Mutating an antibody Fv against ThiS

The target is the bacterial thiamine biosynthesis protein ThiS.

Target sequence (residues written without a prefix): MTIQLNGERYEVSESLTVEALLARLEIDGRRVAVELNELVVKKAAYADTVVRDGDAVEVVNFVGGG

Starting Fv (heavy chain H:, light chain L:, each numbered sequentially): VH: EVQLQQSGPELVKPGASVKISCKASGYTFRHHAINWVKQSHGKSLEWIGNILPLIDEISYNQKFKGKATLTVDKSSTTAYMELRSLTSEDSAVYYCTRYDVVYPESVYWGQGTTLTVSS VL: DIVMTQSHKFMSTSVGDRVSITCKASQDGNYKIAWYQQKPGQSPKLLIYSTSNRHTGVPDRFTGSGSGTDFTFTISSVQAEDLAVYYCQQLSYDPLTFGGGTKLEIK

Structure prediction before any mutation:
């Protein structure tokens, strides 16, 4: 399946959760904010939110002093 | 094409404040933090802080808390840094910069804004 | 804060020489390191990202390597246009921090 990931075409073999997508990207989910189809996905929902064919995903770095 | 266009050079007196702008274009503004970096003449680069418009998060290097204030105007896709209570130690080139955590090769720097604090 | 230390502030070399610039993190971590070139009057230019990957259009003579706390940037055969200051930056932990820079001077 194909998604848009940070504005670029990204191919994956099957649908996956936001949590699994971040793991595949080797990204610490605690350090990012995620937007799926223009809606922010809360960290508690990463494991239960499924990314499907044609979805637009934005993974943005989360920078904080604490 | 991603561009970060900064406001022009500033010559100011000690004790004043200055507000430097960074106009972003060529990408969706809310999706990327704008970082600010100080470079004193002949010295290294220091990270001042950033602002992420997507979740309204601002982070400061502790060294610059109280000196710098970061804001954004989402409608004009412009980031701002205000520096207050200026001294000669604030004389430097200031950059805005953007990077992407998914595509770490996607790094952009503004052209820099020279600030001269002189009596 | 993670202090990134570049042990040499200046390095003097000749065209054709191999040069290595080091960058050491002050504590253990899982670092991703960027290397920048800055020529006089210019913004920093990304050369290496994620420790070892060359940015698009960067010549093959520039390489990055390292792991743990110890990172190295190497120019395999220095050219006259490589006169610049080189900075490492860690992008893994807040606050983001740069090395002190290494000025490469060409004899």
């Amino acid at each position: 399946m194909t998604i848009q990931l940070n504005g670029e075409r990204y191919e994956v073999s099957e649908s996956l959760t936001v949590e699994a997508l971040l793991a595949r990207l080797e990204i610490d989910g605690r350090r990012v904010a995620v937007e799926l189809n223009e809606l922010v996905v809360k960290k508690a929902a990463y494991a239960d939110t499924v990314v499907r064919d044609g979805d637009a995903v934005e993974v943005v770095n989360f920078v904080g002093g604490g | 094409e991603v561009q970060l266009q900064q406001s022009g050079p500033e010559l100011v007196k000690p004790g004043a404040s200055v507000k430097i702008s960074c106009k972003a274009s060529g990408y969706t503004f809310r999706h990327h933090a704008i970082n600010w970096v100080k470079q004193s003449h002949g010295k290294s680069l220091e990270w001042i802080g950033n602002i992420l418009p997507l979740i309204d998060e601002i982070s400061y290097n502790q060294k610059f808390k109280g000196k710098a204030t970061l804001t954004v105007d989402k409608s004009s896709t412009t980031a701002y840094m205000e520096l207050r209570s200026l001294t000669s130690e604030d004389s430097a080139v200031y950059y805005c910069t953007r990077y992407d955590v998914v595509y770490p090769e996607s790094v952009y720097w503004g052209q820099g804004t020279t600030l001269t604090v002189s009596s | 804060d993670i202090v990134m230390t570049q042990s040499h502030k200046f390095m003097s070399t000749s065209v054709g020489d191999r040069v290595s610039i080091t960058c050491k993190a002050s504590q253990d971590g899982n670092y991703k390191i960027a290397w920048y070139q800055q020529k006089p009057g210019q913004s920093p230019k990304l050369l290496i990202y994620s420790t070892s990957n060359r940015h698009t259009g960067v010549p093959d003579r520039f390489t990055g390597s390292g792991s743990g706390t110890d990172f190295t940037f190497t120019i395999s055969s220095v050219q006259a246009e490589d006169l610049a200051v080189y900075y490492c930056q860690q992008l893994s932990y807040d606050p983001l921090t740069f090395g002190g820079g290494t000025k490469l001077e060409i004899k």

The structures and outcomes described here are computed predictions, plausible but never checked by measurement.

The first variant is H:I55->W/H:V102->G, and my guess from the prediction is that it greatly weakens binding. In the starting design, H:I55 in CDR-H2 rests against A33 and F62, while H:V102 in CDR-H3 touches L5, N6 and V59. The variant cannot be placed reliably, so its contacts are unknown. Tryptophan may crowd the first site, and glycine may leave the second unfilled.

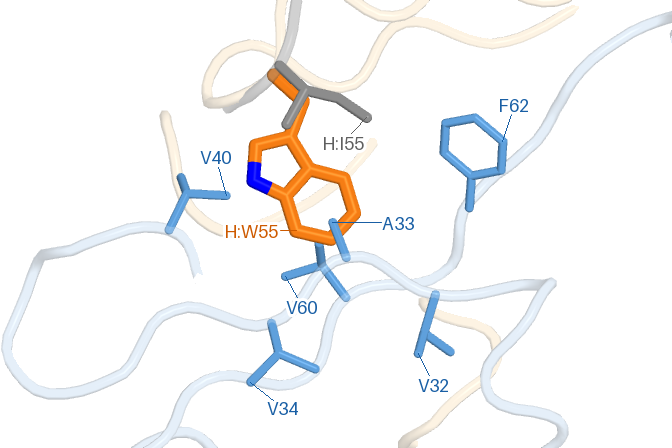
H:I55->W overlaid on the parent's pose, with the old side chain gray, the new one orange, and target residues including A33, V40 and F62 blue. Dashes in these pictures mark polar contacts in a single prediction; the text counts only contacts that most of the models share.

With H:V101->I/L:L91->G, the predicted affinity for ThiS rises. The longer isoleucine in CDR-H3 keeps valine's contacts with I27, V59 and N61 and adds V60. In CDR-L3, glycine preserves the hydrogen bond to R31, which needs only backbone. H:N50 also gains a bond to the F62 backbone, and H:Y99 reaches G64 and G65. Fuller hydrophobic packing may explain the gain, though neither mutation is tested alone. This variant becomes the parent.

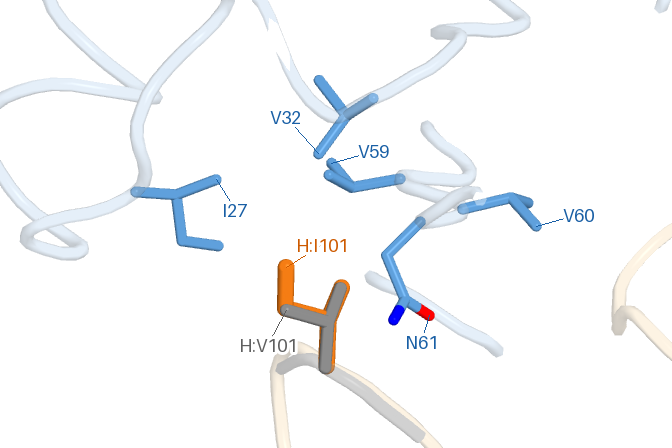
H:V101->I beside target I27, V32, V59, V60 and N61.

H:N35->S/H:L54->E yields a binder expected to grip less firmly than the parent. H:N35 in CDR-H1 only grazes G64, and serine makes no lasting contact. H:L54 in CDR-H2 lies against E35 and V40, so glutamate there puts two negative charges close together. That repulsion probably contributes, as may the lost hydrogen bond from H:H31 to E35. New salt bridges elsewhere do not compensate.

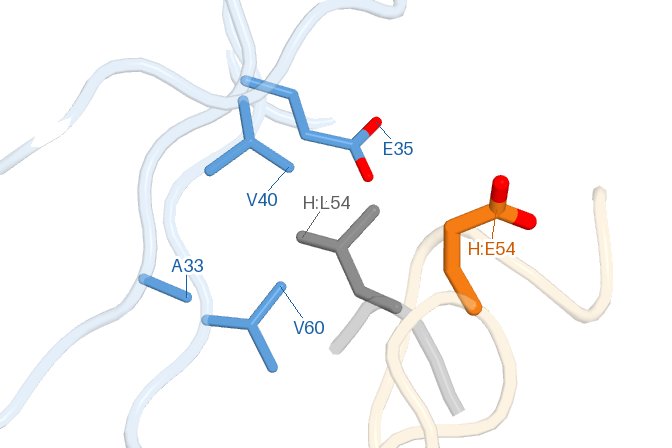
H:L54->E beside target A33, E35, V40 and V60.

The H:S106->R/L:G91->L variant is predicted to leave the Fv better able to bind. Serine at this CDR-H3 position has no stable contact, whereas the long arginine donates a hydrogen bond to the backbone of N6. The restored light-chain leucine keeps the backbone bond to R31. H:S59 gains a bond to the V63 backbone, while the recently added H:N50 and H:Y99 contacts disappear. Either mutation could be responsible, and both pass into the new parent.

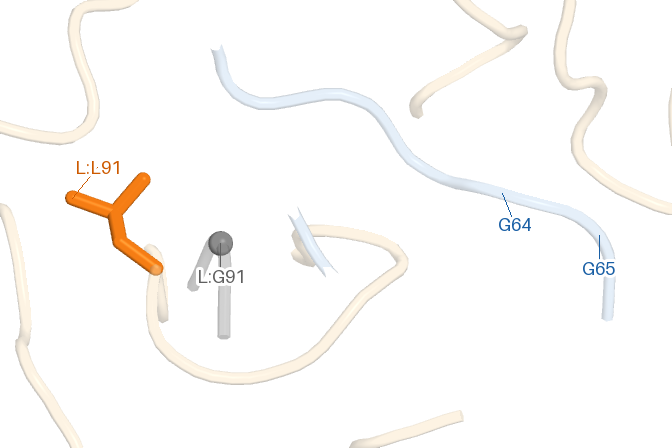
L:G91->L beside target G64 and G65.

Seemingly, the L:D94->N variant's modelled affinity is lower than the parent's. This CDR-L3 aspartate forms a salt bridge with R31. Asparagine, similar in size but neutral, still touches V63 and bonds to its backbone, yet the bridge is gone, along with the L:L91 bond to R31. The charge appears to matter.

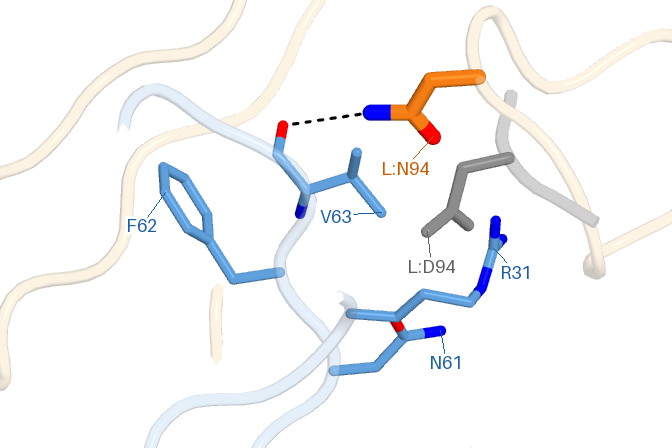
L:D94->N beside target R31 and V63.

I expect that H:S59->N/H:V102->Y weakens binding sharply. Valine fits among L5, N6, L25 and V59, but tyrosine touches only I27, suggesting that the ring is too big for the site. In CDR-H2, asparagine trades serine's packing and hydrogen bond at V63 for contact with G64. H:D100 also loses its bond to N6, so the disturbance spreads beyond the mutated positions.

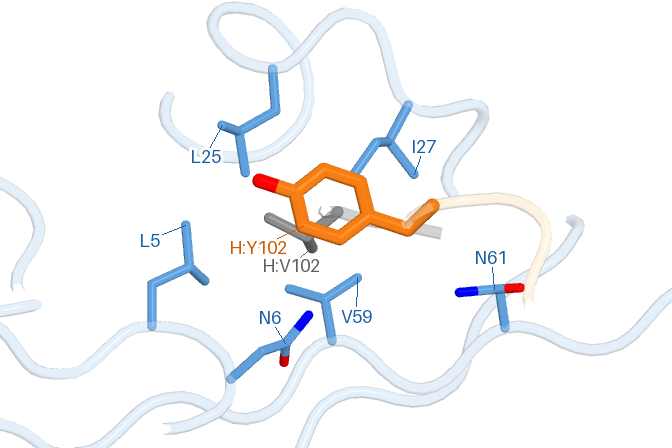
H:V102->Y beside target L5, N6, L25, I27 and V59.

With H:R30->D, the computed affinity falls. Arginine in CDR-H1 forms a salt bridge with E35, which the short aspartate merely brushes. Reversing the charge presumably removes a useful attraction to this acidic patch.

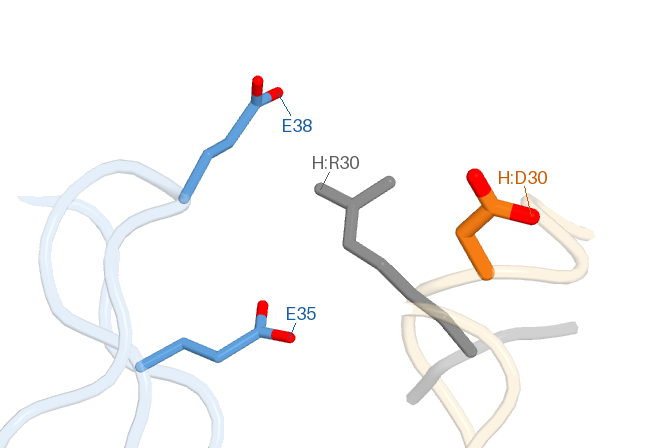
H:R30->D beside target E35 and E38.

H:D100->S/L:D94->E gives a binder predicted to hold ThiS far less firmly than the parent. In CDR-H3, serine loses aspartate's hydrogen bond to N6, and H:R106 loses its bond there too. The light-chain glutamate keeps the negative charge but bonds to the G64 backbone instead of pairing with R31. Its extra length may misplace the carboxylate, although the losses at N6 could matter as much.

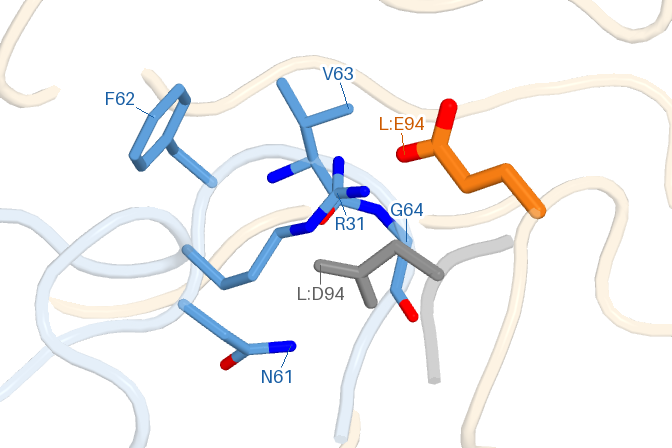
L:D94->E beside target R31, V63 and G64.

The H:R106->M/L:D94->Y variant is expected to be much less able to bind. No trustworthy arrangement of the complex emerges, so any explanation rests on chemistry. Methionine's side chain cannot donate arginine's hydrogen bond to N6, and tyrosine lacks the charge that pairs with R31.

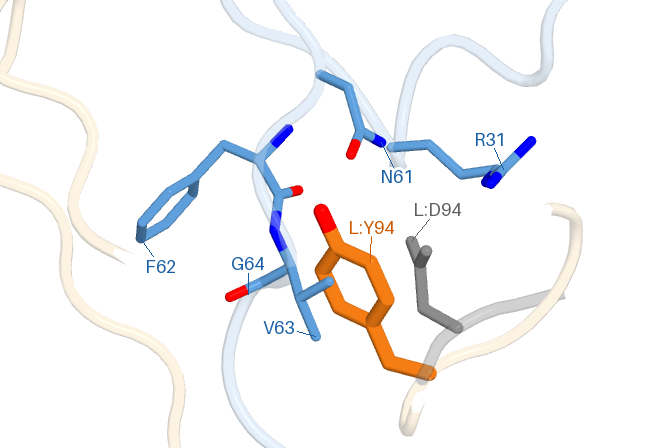
L:D94->Y overlaid on the parent's pose, beside target R31, V63 and G64.

For H:I58->Y/H:Y103->W, the predicted affinity seems about the same as the parent's. Tryptophan in CDR-H3 retains tyrosine's hydrogen bond to the L5 backbone, while its packing shifts from N6 and E8 to L5, E8 and Y10. In CDR-H2, H:I58 has no regular partner, and tyrosine only skims F62. Both changes look tolerated, but neither is kept.

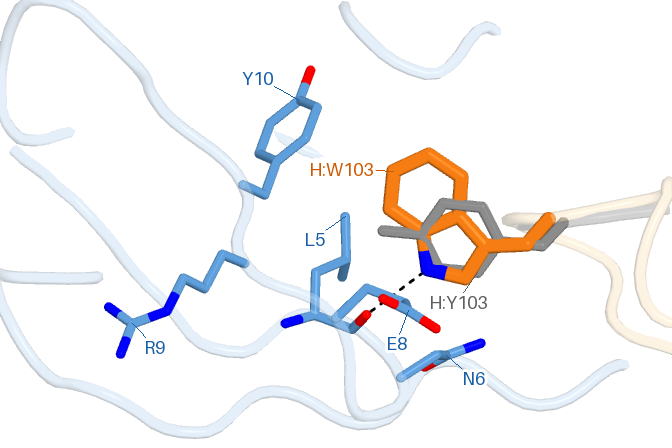
H:Y103->W beside target L5, N6, E8 and Y10.

My reading of the prediction is that H:N50->D/H:E57->L greatly weakens binding. Both CDR-H2 residues touch F62 in the parent. Leucine still does, while aspartate contacts V63 instead. These small shifts do not explain so large a loss.

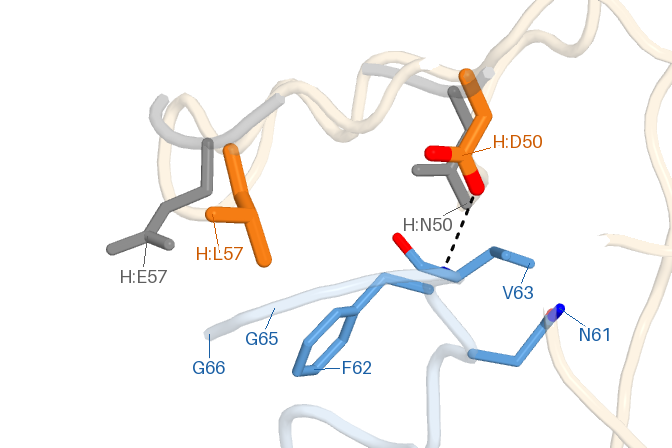
H:N50->D/H:E57->L beside target N61, F62 and V63.

With H:R30->Y/H:N50->G, the modelled affinity drops. Tyrosine hardly reaches E35 and cannot replace the salt bridge, while glycine gives up the F62 contact and only grazes V63. H:L54 also slips off E35. The result fits a preference for positive charge at H:R30, though glycine may share the blame.

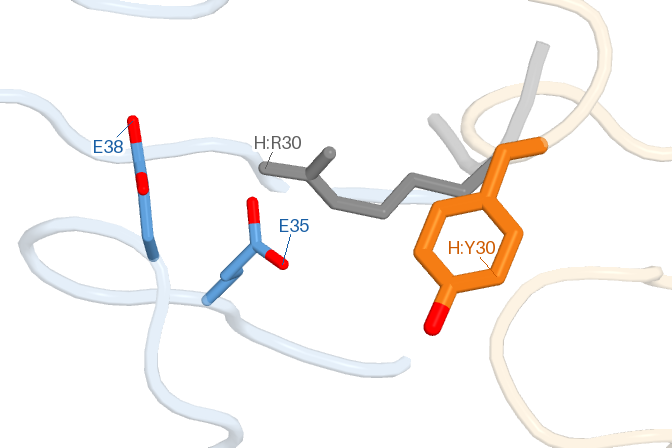
H:R30->Y beside target E35 and E38.

L:S92->L yields a binder with a looser predicted grip than the parent's. This CDR-L3 position keeps its backbone bond to R31, but neighbouring L:L91 loses its own, and H:S59 loses its bond to V63. The bulkier side chain may nudge the Fv out of position without adding a contact.

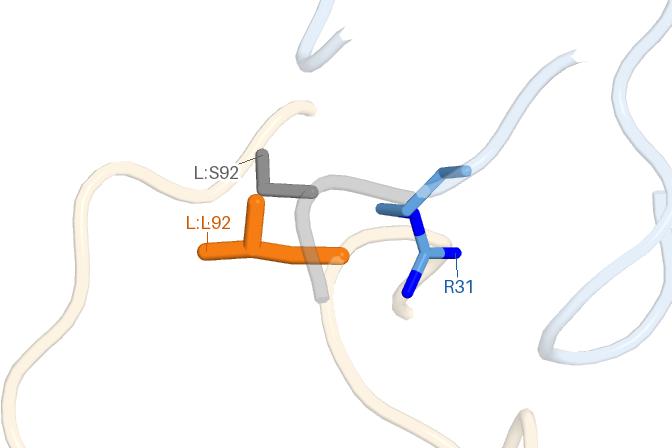
L:S92->L beside target R31.

The L:D94->Q variant is predicted to leave the Fv far less able to bind. Glutamine still touches V63 but makes no salt bridge with R31. Framework residue H:W47 also loses V63, and H:I55 loses V40. Alongside the asparagine result, this suggests that both aspartate's charge and its short reach count.

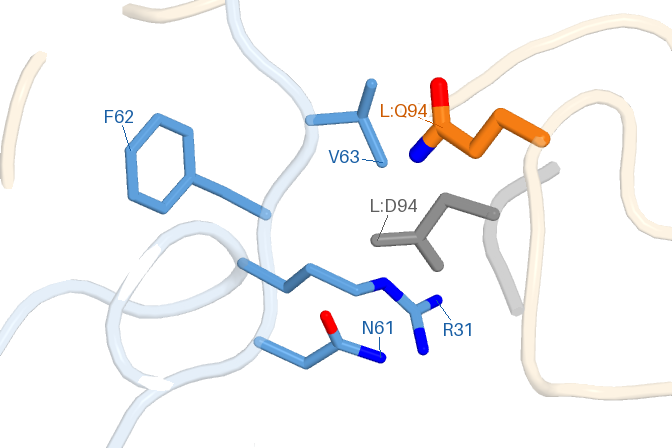
L:D94->Q beside target R31 and V63.

Apparently, the H:I58->T/H:I101->E variant's computed affinity is much lower than the parent's. Threonine, like the isoleucine it replaces, makes no persistent contact. Glutamate keeps the contacts with I27, V32, V59 and N61, and even adds a salt bridge to R31 and a hydrogen bond to N61, though L:S92 loses its bond to R31. The cost of stripping water from a charge among hydrophobic residues probably exceeds what the new bonds repay.

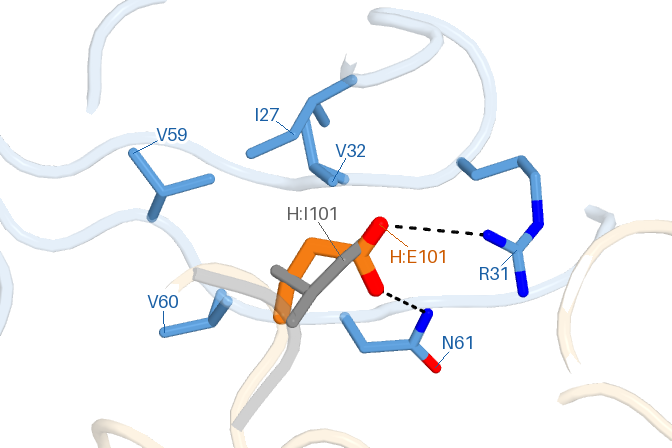
H:I101->E beside target I27, R31, V32, V59 and N61.

My expectation is that H:L52->A strengthens binding. Leucine in CDR-H2 touches V60 and F62, while alanine keeps only F62. The contacts alone do not account for the gain, though a smaller side chain may relieve crowding. This variant becomes the parent.

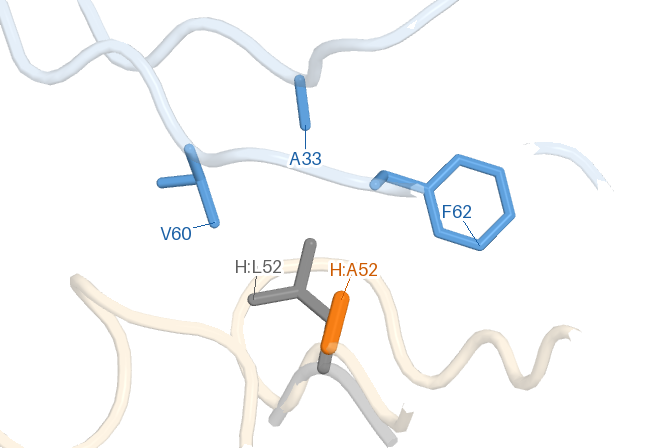
H:L52->A beside target A33, V60 and F62.

With H:A52->Y/H:I101->P, the predicted affinity falls. Tyrosine adds contacts with A33 and V60 and a hydrogen bond to E35, but H:R30 switches its salt bridge from E35 to E38, and H:I55 loses A33. Proline exchanges I27 for V60 and may constrain the CDR-H3 backbone. Renewed crowding or an altered loop could each explain the loss.

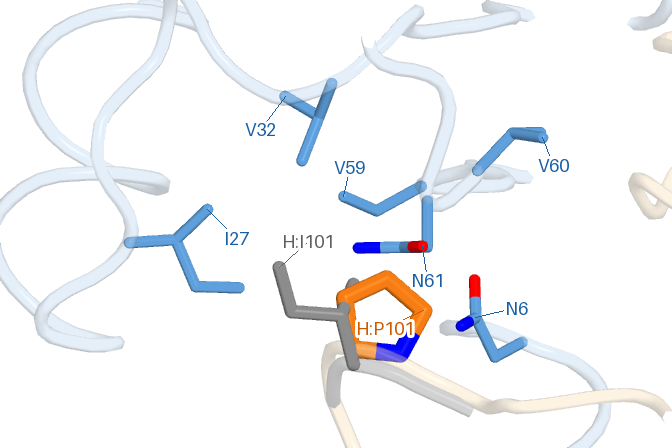
H:I101->P beside target I27, V32, V59, V60 and N61.

The best design overall carries H:L52->A/H:V101->I/H:S106->R, with the light chain back at its starting sequence. It is predicted to bind far better than the starting Fv, through a confidently modelled interface in which H:R106 also forms a salt bridge with E8.

Final sequence: VH: EVQLQQSGPELVKPGASVKISCKASGYTFRHHAINWVKQSHGKSLEWIGNIAPLIDEISYNQKFKGKATLTVDKSSTTAYMELRSLTSEDSAVYYCTRYDIVYPERVYWGQGTTLTVSS VL: DIVMTQSHKFMSTSVGDRVSITCKASQDGNYKIAWYQQKPGQSPKLLIYSTSNRHTGVPDRFTGSGSGTDFTFTISSVQAEDLAVYYCQQLSYDPLTFGGGTKLEIK

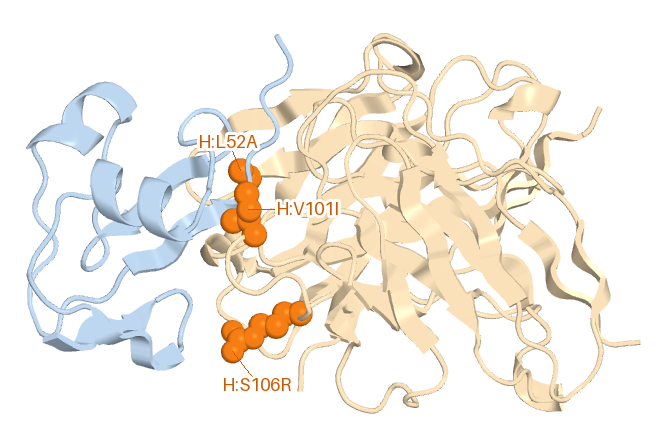
The final complex, with ThiS pale blue, the Fv pale orange, and side chains that differ from the start shown as orange spheres.

Against ThiS, the predictions favor a hydrophobic centre of moderately sized side chains: isoleucine at H:101 against I27, V32 and V59, and valine at H:102 against L5, L25 and V59. In CDR-H2 they favor a small alanine at H:52 beside F62, with nonpolar H:L54 and H:I55 retained. Around this centre, the preferred charges are aspartate at L:94 for R31, arginine at H:30 for E35, and probably arginine at H:106 for E8 and the N6 backbone. The hydrogen bonds from H:D100 to N6 and H:S59 to V63 seem worth preserving, while H:103 appears to accept tyrosine or tryptophan.

The predictions argue against replacing L:D94, placing acids near E35, or enlarging L:S92. Less directly, since the evidence comes from paired mutations, they disfavor charge or proline at H:101, glycine at H:102, and large rings at H:52, H:55 or H:102.